User: The target is an endonuclease from Flavobacteriaceae, possibly a single domain of it: MYYVYILYSASLNKYYVGHTENVDLRLDQHNTKFFKNSWTAHSDDWIIFHTILCESKTQALKIERHIKNMKSRKYYFNLVQYSDIELKLKEKYKD

The starting binder is this nanobody: EVQLVESGGGLVQPGGSLRLSCAASGRTSDIKTMAWFRQAPGQEREFVAGILLELDFTLYADSVRGRFTNSRDNSKNTLYLQMNSLRAEDTAVYYCAASDDHDLGFSPGDSDDYYWGQGTLVTVSS

Predicted complex (target, then binder):
């Protein structure tokens, strides 16, 4: 199972978008600075903002790229508020 | 640098239909959302319908859901609002709006984040 995730750091007031098979493990990896070269290592207060369960790794990669390209916290809030956007994304990027 | 021109307003009887058009020109490649708002005399502008252009995802105000439909002609950069089963309370000036960010939904207080058309009057009266 693959997930696209959006994290939020209150201390940085910033969002991070990624994909993983295990959201809880990946969140812990960010918060313990496992990824030393990532800019996310500047914070340890990451929380899950939103997750999207994907049907494949390919779909997750395409949806992740889409969300990263938006670069808009308004778009991230739309994903939370309007669940039908997620359905549209999964249909658009269906393998 | 985005120009929006509405058309299609007019007088219609209750239960009737109208189709509004909004033609966008200028730097339209930066536009991420478009929307319809309306303003009755003495009232604030209220959200009617909005669309995320990349996904063709449309959000409707509860008062128009099931009666109004957004659609687009990508070749003409034109947004349409099909208004069916019109009621007297739908009487208003209808404004087309566009945003270069992903503004969508109920917060018309963010009107400074939109490019606006001049409006087209819809009157629903016997």

Where do they meet?

Model: The target site comprises helical residues His66, Met70, Lys74, Tyr75, Asn78, Asp84, Ile85, Lys88, Leu89 and Lys92, plus loop residues Ser72 and Tyr82. The nanobody reaches it through CDR2 and CDR3. Numbering is sequential along each chain, not an antibody scheme. All structures and binding effects here are computed, not measured.

User: The first round mutates the binder with Phe106Leu. What happens?

Model: Phe106, in CDR3, has no consistent target contact. The mutation is predicted to be damaging, and the variant cannot be placed reliably. No lost contact explains this, though the ring may support the loop's shape.

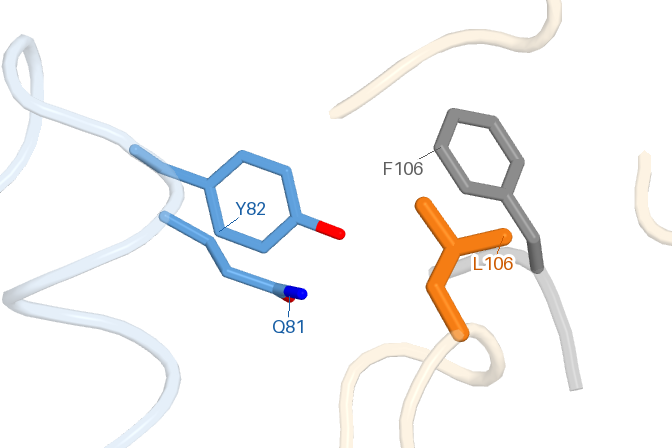
Phe106Leu near target Gln81 and Tyr82, with the old side chain gray, the new one orange and target residues blue. Each close-up shows one of several predicted models, with close polar atoms joined by dashes; the discussion ignores those that don't recur across predictions.

User: What about Asp103Asn + Asp113Tyr?

Model: Both CDR3 aspartates form salt bridges with target Lys74. Predicted affinity falls, with no dependable binding geometry. Removing both negative partners of that lysine is a plausible cause.

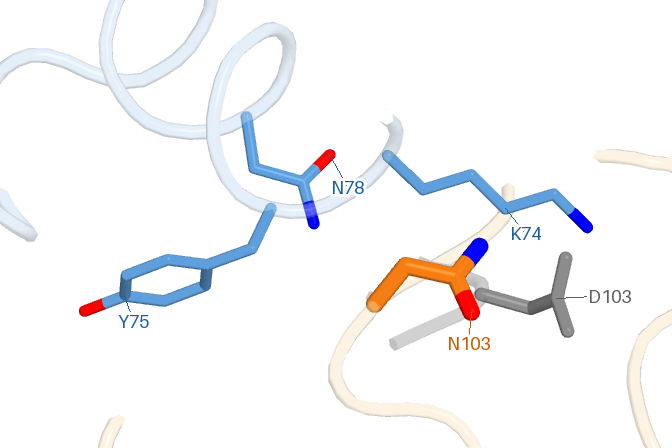
Asp103Asn with target Lys74, Tyr75 and Asn78.

User: And Glu54Asp + Asp56Thr?

Model: In CDR2, Glu54 rests against target His66 and Met70, while Asp56 grazes target Lys88. The pair is predicted to be tolerated, with little change, so the start remains the running best. The shorter Asp54 hydrogen-bonds to target His66 and Tyr75, and Thr56 stays marginal. Binder Leu55 and Phe57 gain contact with target Lys88, yet these additions bring no clear net benefit.

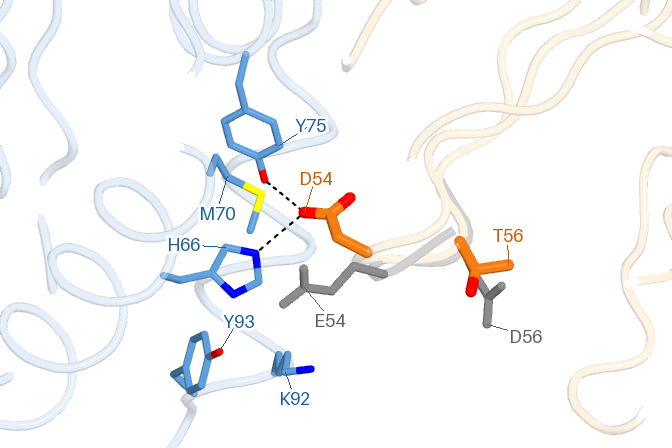
Glu54Asp + Asp56Thr with target His66, Met70 and Tyr75.

User: How does Glu54Asp + Phe106Tyr fare?

Model: Glu54 again starts against target His66 and Met70, and Phe106 has no regular partner. This pair is predicted to bind better and becomes the running best. Asp54 hydrogen-bonds to target His66 and Tyr75 and lies against both and Met70. Binder Leu55 and Phe57 again reach target Lys88, while Tyr106 makes no lasting contact. The shorter acid may position its carboxylate well, but similar bonds appeared in the previous round, so neither mutation earns sole credit.

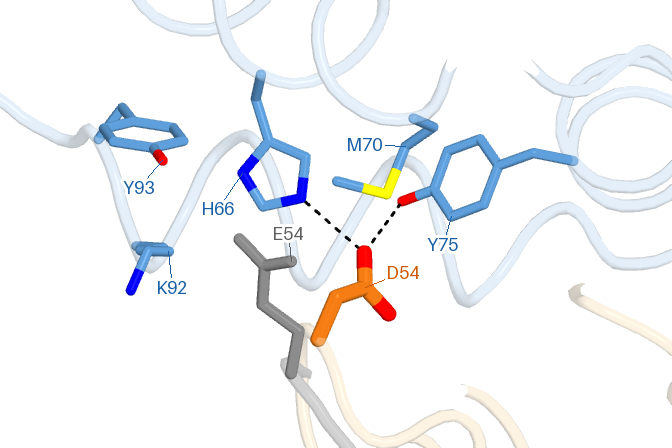
Glu54Asp with target His66, Met70 and Tyr75.

User: What does Leu55Ser do on that background?

Model: Leu55, in CDR2, nestles against target His66, Lys88 and Leu89. Predicted affinity falls sharply, and the binder's placement becomes uncertain. Serine is probably too small and polar to cover this patch, where even the lysine offers a nonpolar stem.

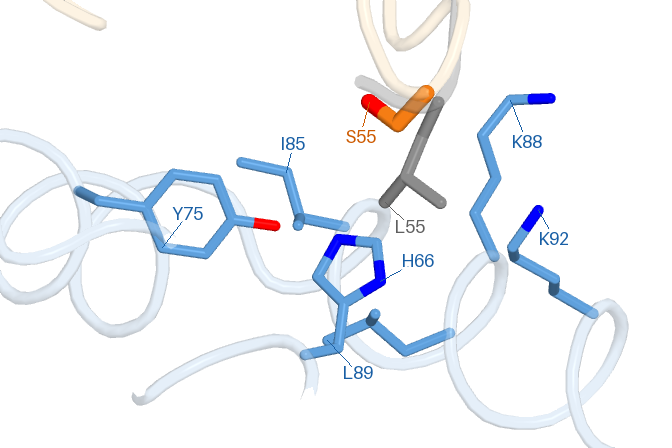
Leu55Ser overlaid on the earlier design's pose, with target His66, Lys88 and Leu89.

User: And Asp103Tyr?

Model: Asp103 lies along target Lys74 and pairs with its charge. The variant is predicted to bind worse. Tyr103 touches target Lys74 and Asn78, and binder Leu104 gains a backbone hydrogen bond to that asparagine. However, the salt bridge disappears, and binder Asp54 loses its hold on target Tyr75 and its packing against His66. Those losses probably outweigh the gains.

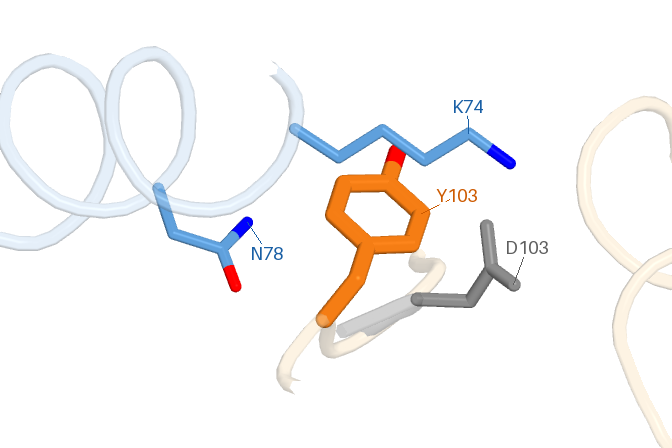
Asp103Tyr with target Lys74 and Asn78.

User: What comes of His102Phe + Asp103Asn?

Model: His102, in CDR3, sits against target Met70 and Tyr75, with a hydrogen bond to Ser72 and a backbone one to Asn78. Asp103 holds target Lys74. Together the mutations are predicted to be advantageous, giving a new running best. Phe102 keeps the packing and backbone bond, and now leans on target Ser72 instead of bonding to it. Asn103 trades the salt bridge for a hydrogen bond. A less polar ring may suit the methionine and tyrosine surface, but the two effects cannot be separated.

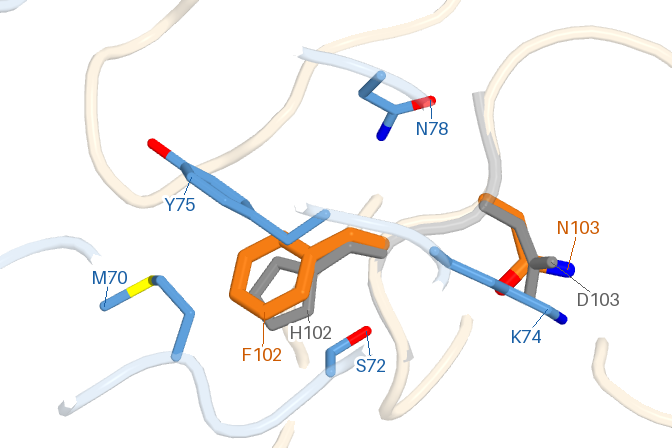
His102Phe + Asp103Asn with target Met70, Ser72, Lys74, Tyr75 and Asn78.

User: How about Leu104Trp?

Model: Leu104, in CDR3, presses against target Tyr82. The mutation is predicted to diminish binding greatly. Trp104 loses that contact and only brushes target Asn78, suggesting that the bulky indole cannot settle where leucine fits.

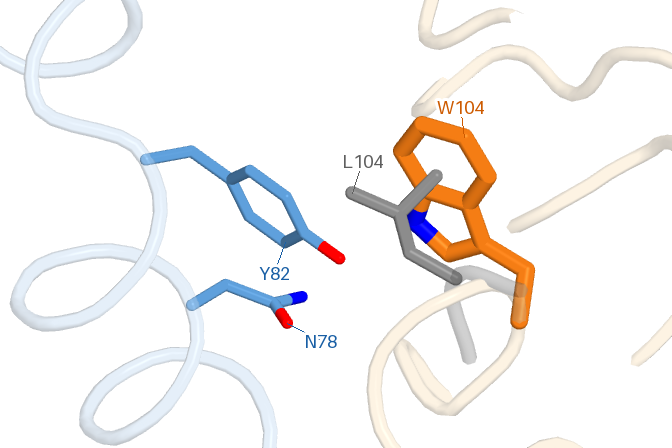
Leu104Trp with target Asn78 and Tyr82.

User: And Leu55Trp + Phe57Tyr?

Model: Leu55 contacts target His66, Lys88 and Leu89, while its CDR2 neighbor Phe57 covers target Tyr82, Asp84, Ile85 and Lys88. The pair is predicted to bind far worse, and no trustworthy arrangement emerges. Extra bulk at 55 or a hydroxyl at 57 could disrupt close nonpolar packing.

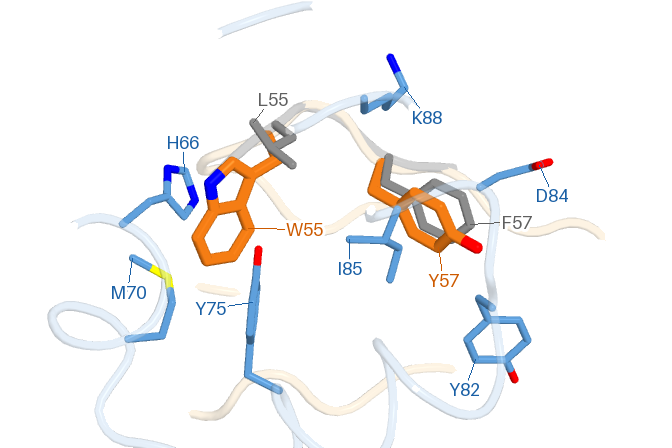
Leu55Trp + Phe57Tyr overlaid on the earlier design's pose, with target His66, Tyr82, Ile85 and Lys88.

User: What does Thr33Ser do?

Model: Thr33, in CDR1, has no persistent target contact. Removing its methyl group is predicted to boost binding, so Ser33 joins the running best. Serine has no regular partner either, but binder Leu104 gains contact with target Asn78. An indirect adjustment of the loops is possible, though the contacts do not establish a cause.

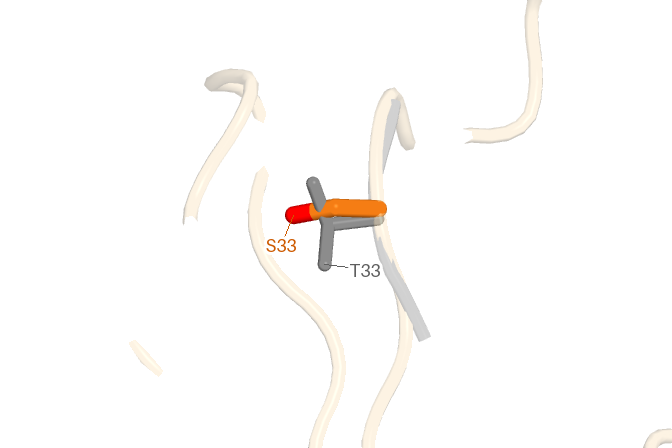
Thr33Ser, with no target residue close enough to draw.

User: What about Tyr106Val?

Model: Tyr106 makes no lasting target contact. Predicted affinity is essentially unchanged, and the running best keeps tyrosine. Val106 skims target Tyr82, while binder Asn103 loses its hydrogen bond to target Lys74 and binder Leu104 leaves target Asn78. Neither interaction seems decisive. Nor is a ring required at 106 in this background, which leaves the earlier leucine result unexplained.

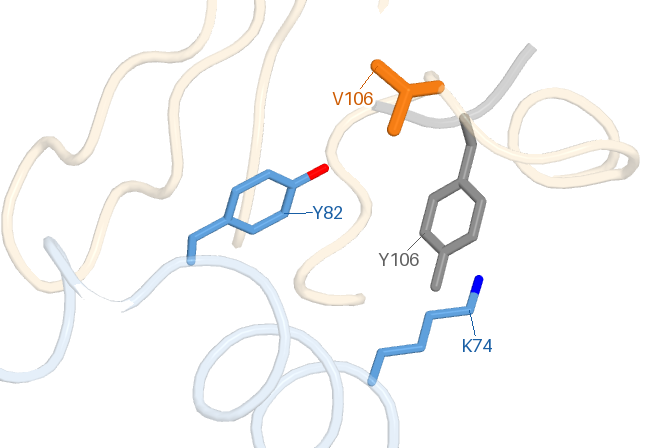
Tyr106Val with target Lys74 and Tyr82.

User: How does Leu52Ala + Asp54Leu fare?

Model: Leu52, in CDR2, lightly touches target Asn78 and Ile85. Asp54 hydrogen-bonds to target His66 and Tyr75. The combination is predicted to be severely damaging, leaving the complex poorly defined. Leucine's side chain cannot make those bonds, and alanine may leave a gap, so either could be responsible.

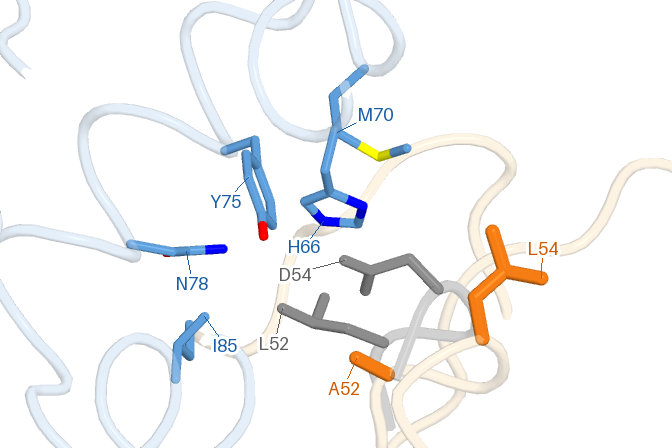
Leu52Ala + Asp54Leu with target His66, Tyr75, Asn78 and Ile85.

User: And Leu55Phe + Leu104Asn?

Model: Leu55 now meets target His66, Lys88, Leu89 and Lys92, and Leu104 meets target Asn78 and Tyr82. Predicted affinity falls steeply, with no reliable placement. A rigid ring may crowd the first patch, while a polar amide may cover the second poorly.

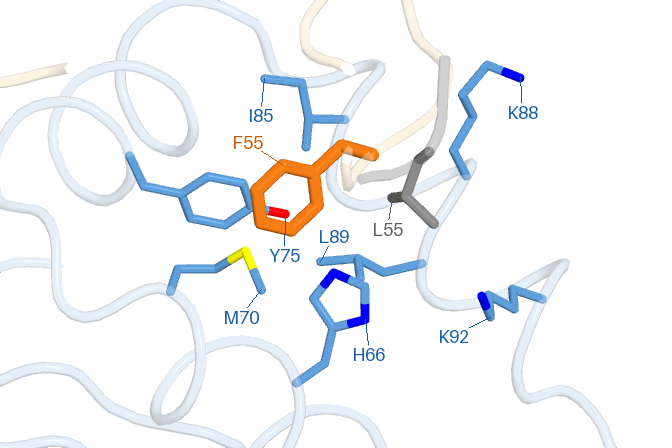
Leu55Phe overlaid on the earlier design's pose, with target His66, Lys88, Leu89 and Lys92.

User: What happens with Asp54Glu + Phe102Leu?

Model: Both residues lie against target Met70 and Tyr75, with Asp54 bonding to target His66 and Tyr75. This variant is predicted to bind much worse, and its contacts are too uncertain to read. Glutamate lacked those hydrogen bonds in the starting design, so length may matter as well as charge. Leucine also gives up the flat ring at 102.

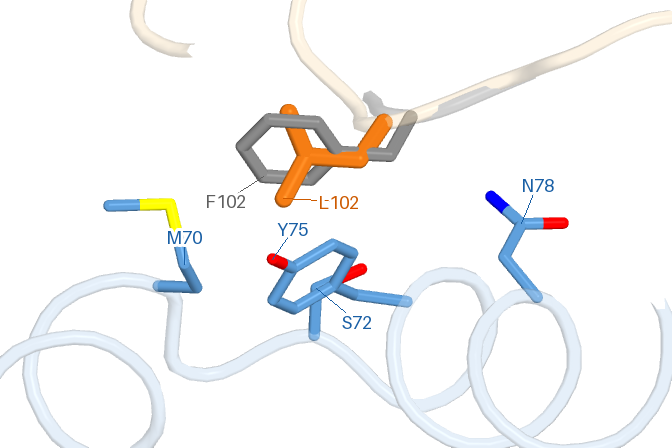
Phe102Leu with target Met70, Ser72, Tyr75 and Asn78.

User: And Asp101Glu + Phe102His?

Model: Asp101, in CDR3, hydrogen-bonds to target Ser72 and touches Lys74, while Phe102 covers target Met70, Ser72 and Tyr75. The pair is predicted to diminish binding. Glu101 has no stable contact, whereas His102 retains the ring contacts and regains its bond to target Ser72. The longer acid may overshoot its partners, though histidine's polarity could also contribute.

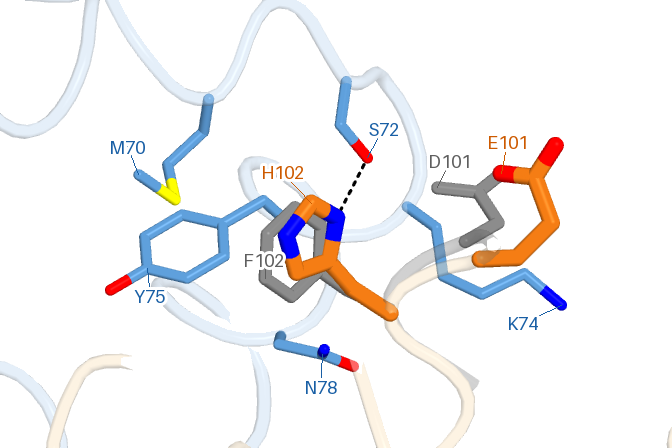
Asp101Glu + Phe102His with target Met70, Ser72, Lys74 and Tyr75.

User: What about Asp54Tyr + Gly105Ser?

Model: Asp54 engages target His66, Met70 and Tyr75, while Gly105, in CDR3, just reaches target Tyr82. The mutations are predicted to be highly damaging. Tyr54 keeps only packing against target His66, which binder Leu55 no longer touches. Ser105 hydrogen-bonds to target Tyr82, and binder Asn103 settles against target Lys74, but these gains apparently cannot replace the aspartate's network. Losing glycine's flexibility might also matter.

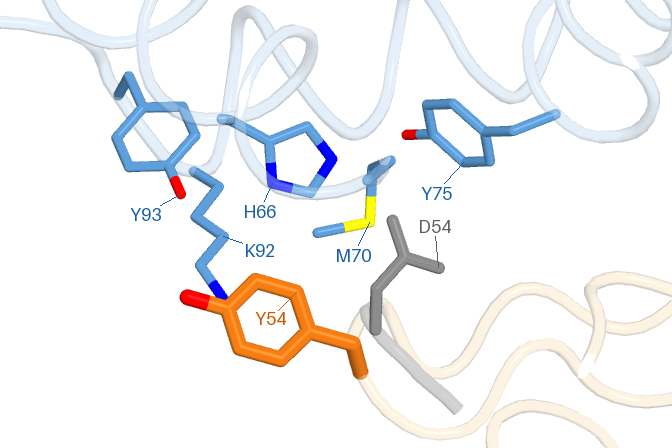
Asp54Tyr with target His66, Met70 and Tyr75.

User: How does Leu52Val fare?

Model: Leu52 makes only glancing contact with target Asn78 and Ile85. Predicted affinity falls a long way, and Val52 has no consistent target partner. So small a contact loss hardly explains the effect. The shorter, beta-branched side chain may alter how CDR2 is supported.

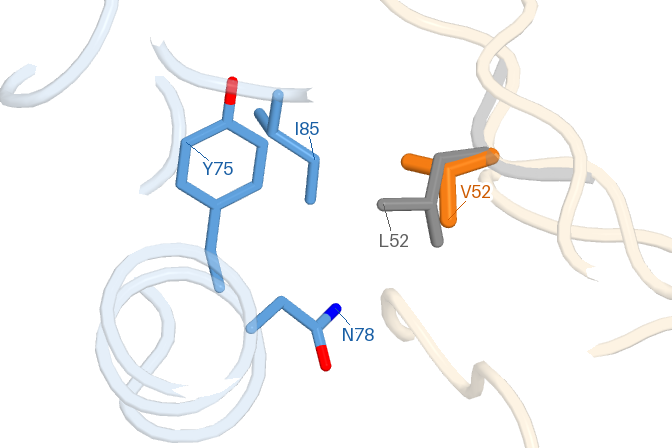
Leu52Val with target Tyr75, Asn78 and Ile85.

User: Which design comes out best overall?

Model: It carries Thr33Ser + Glu54Asp + His102Phe + Asp103Asn + Phe106Tyr. It is predicted to bind far better than the start, with a confidently modelled interface. Its sequence is: EVQLVESGGGLVQPGGSLRLSCAASGRTSDIKSMAWFRQAPGQEREFVAGILLDLDFTLYADSVRGRFTNSRDNSKNTLYLQMNSLRAEDTAVYYCAASDDFNLGYSPGDSDDYYWGQGTLVTVSS

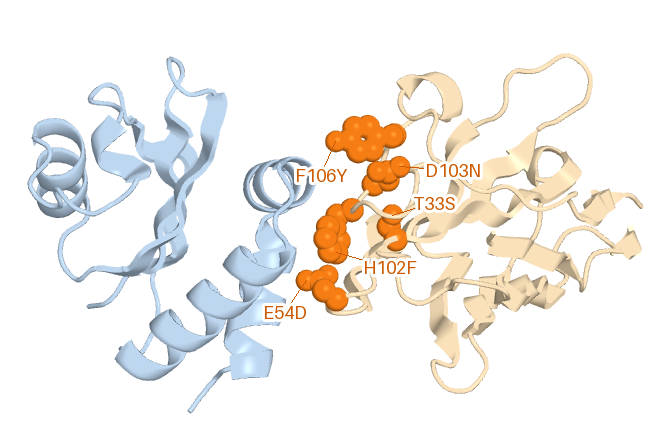
The final complex, with the target pale blue, the binder pale orange and side chains that differ from the start as orange spheres.

User: What does this target want from a binder?

Model: In CDR2, the predictions favor a short acid at 54, bonding to target His66 and Tyr75. Beside it, they favor leucine at 55 against target His66, Lys88, Leu89 and Lys92, with binder Phe57 and Leu59 covering the area around target Tyr82.

In CDR3, they favor Asp101 at target Ser72, phenylalanine at 102 over target Met70 and Tyr75, a compact polar residue at 103 for target Lys74, and leucine at 104 against target Asn78 and Tyr82. Leu52 and Ser33 are also preferred, despite little or no direct contact.

The single mutations argue against valine at 52, serine at 55, tyrosine at 103, tryptophan at 104 and leucine at 106. Less certainly, because they come from pairs, the predictions discourage replacing Asp54, putting rings at 55, lengthening Asp101, or removing the acids at 103 and 113 together.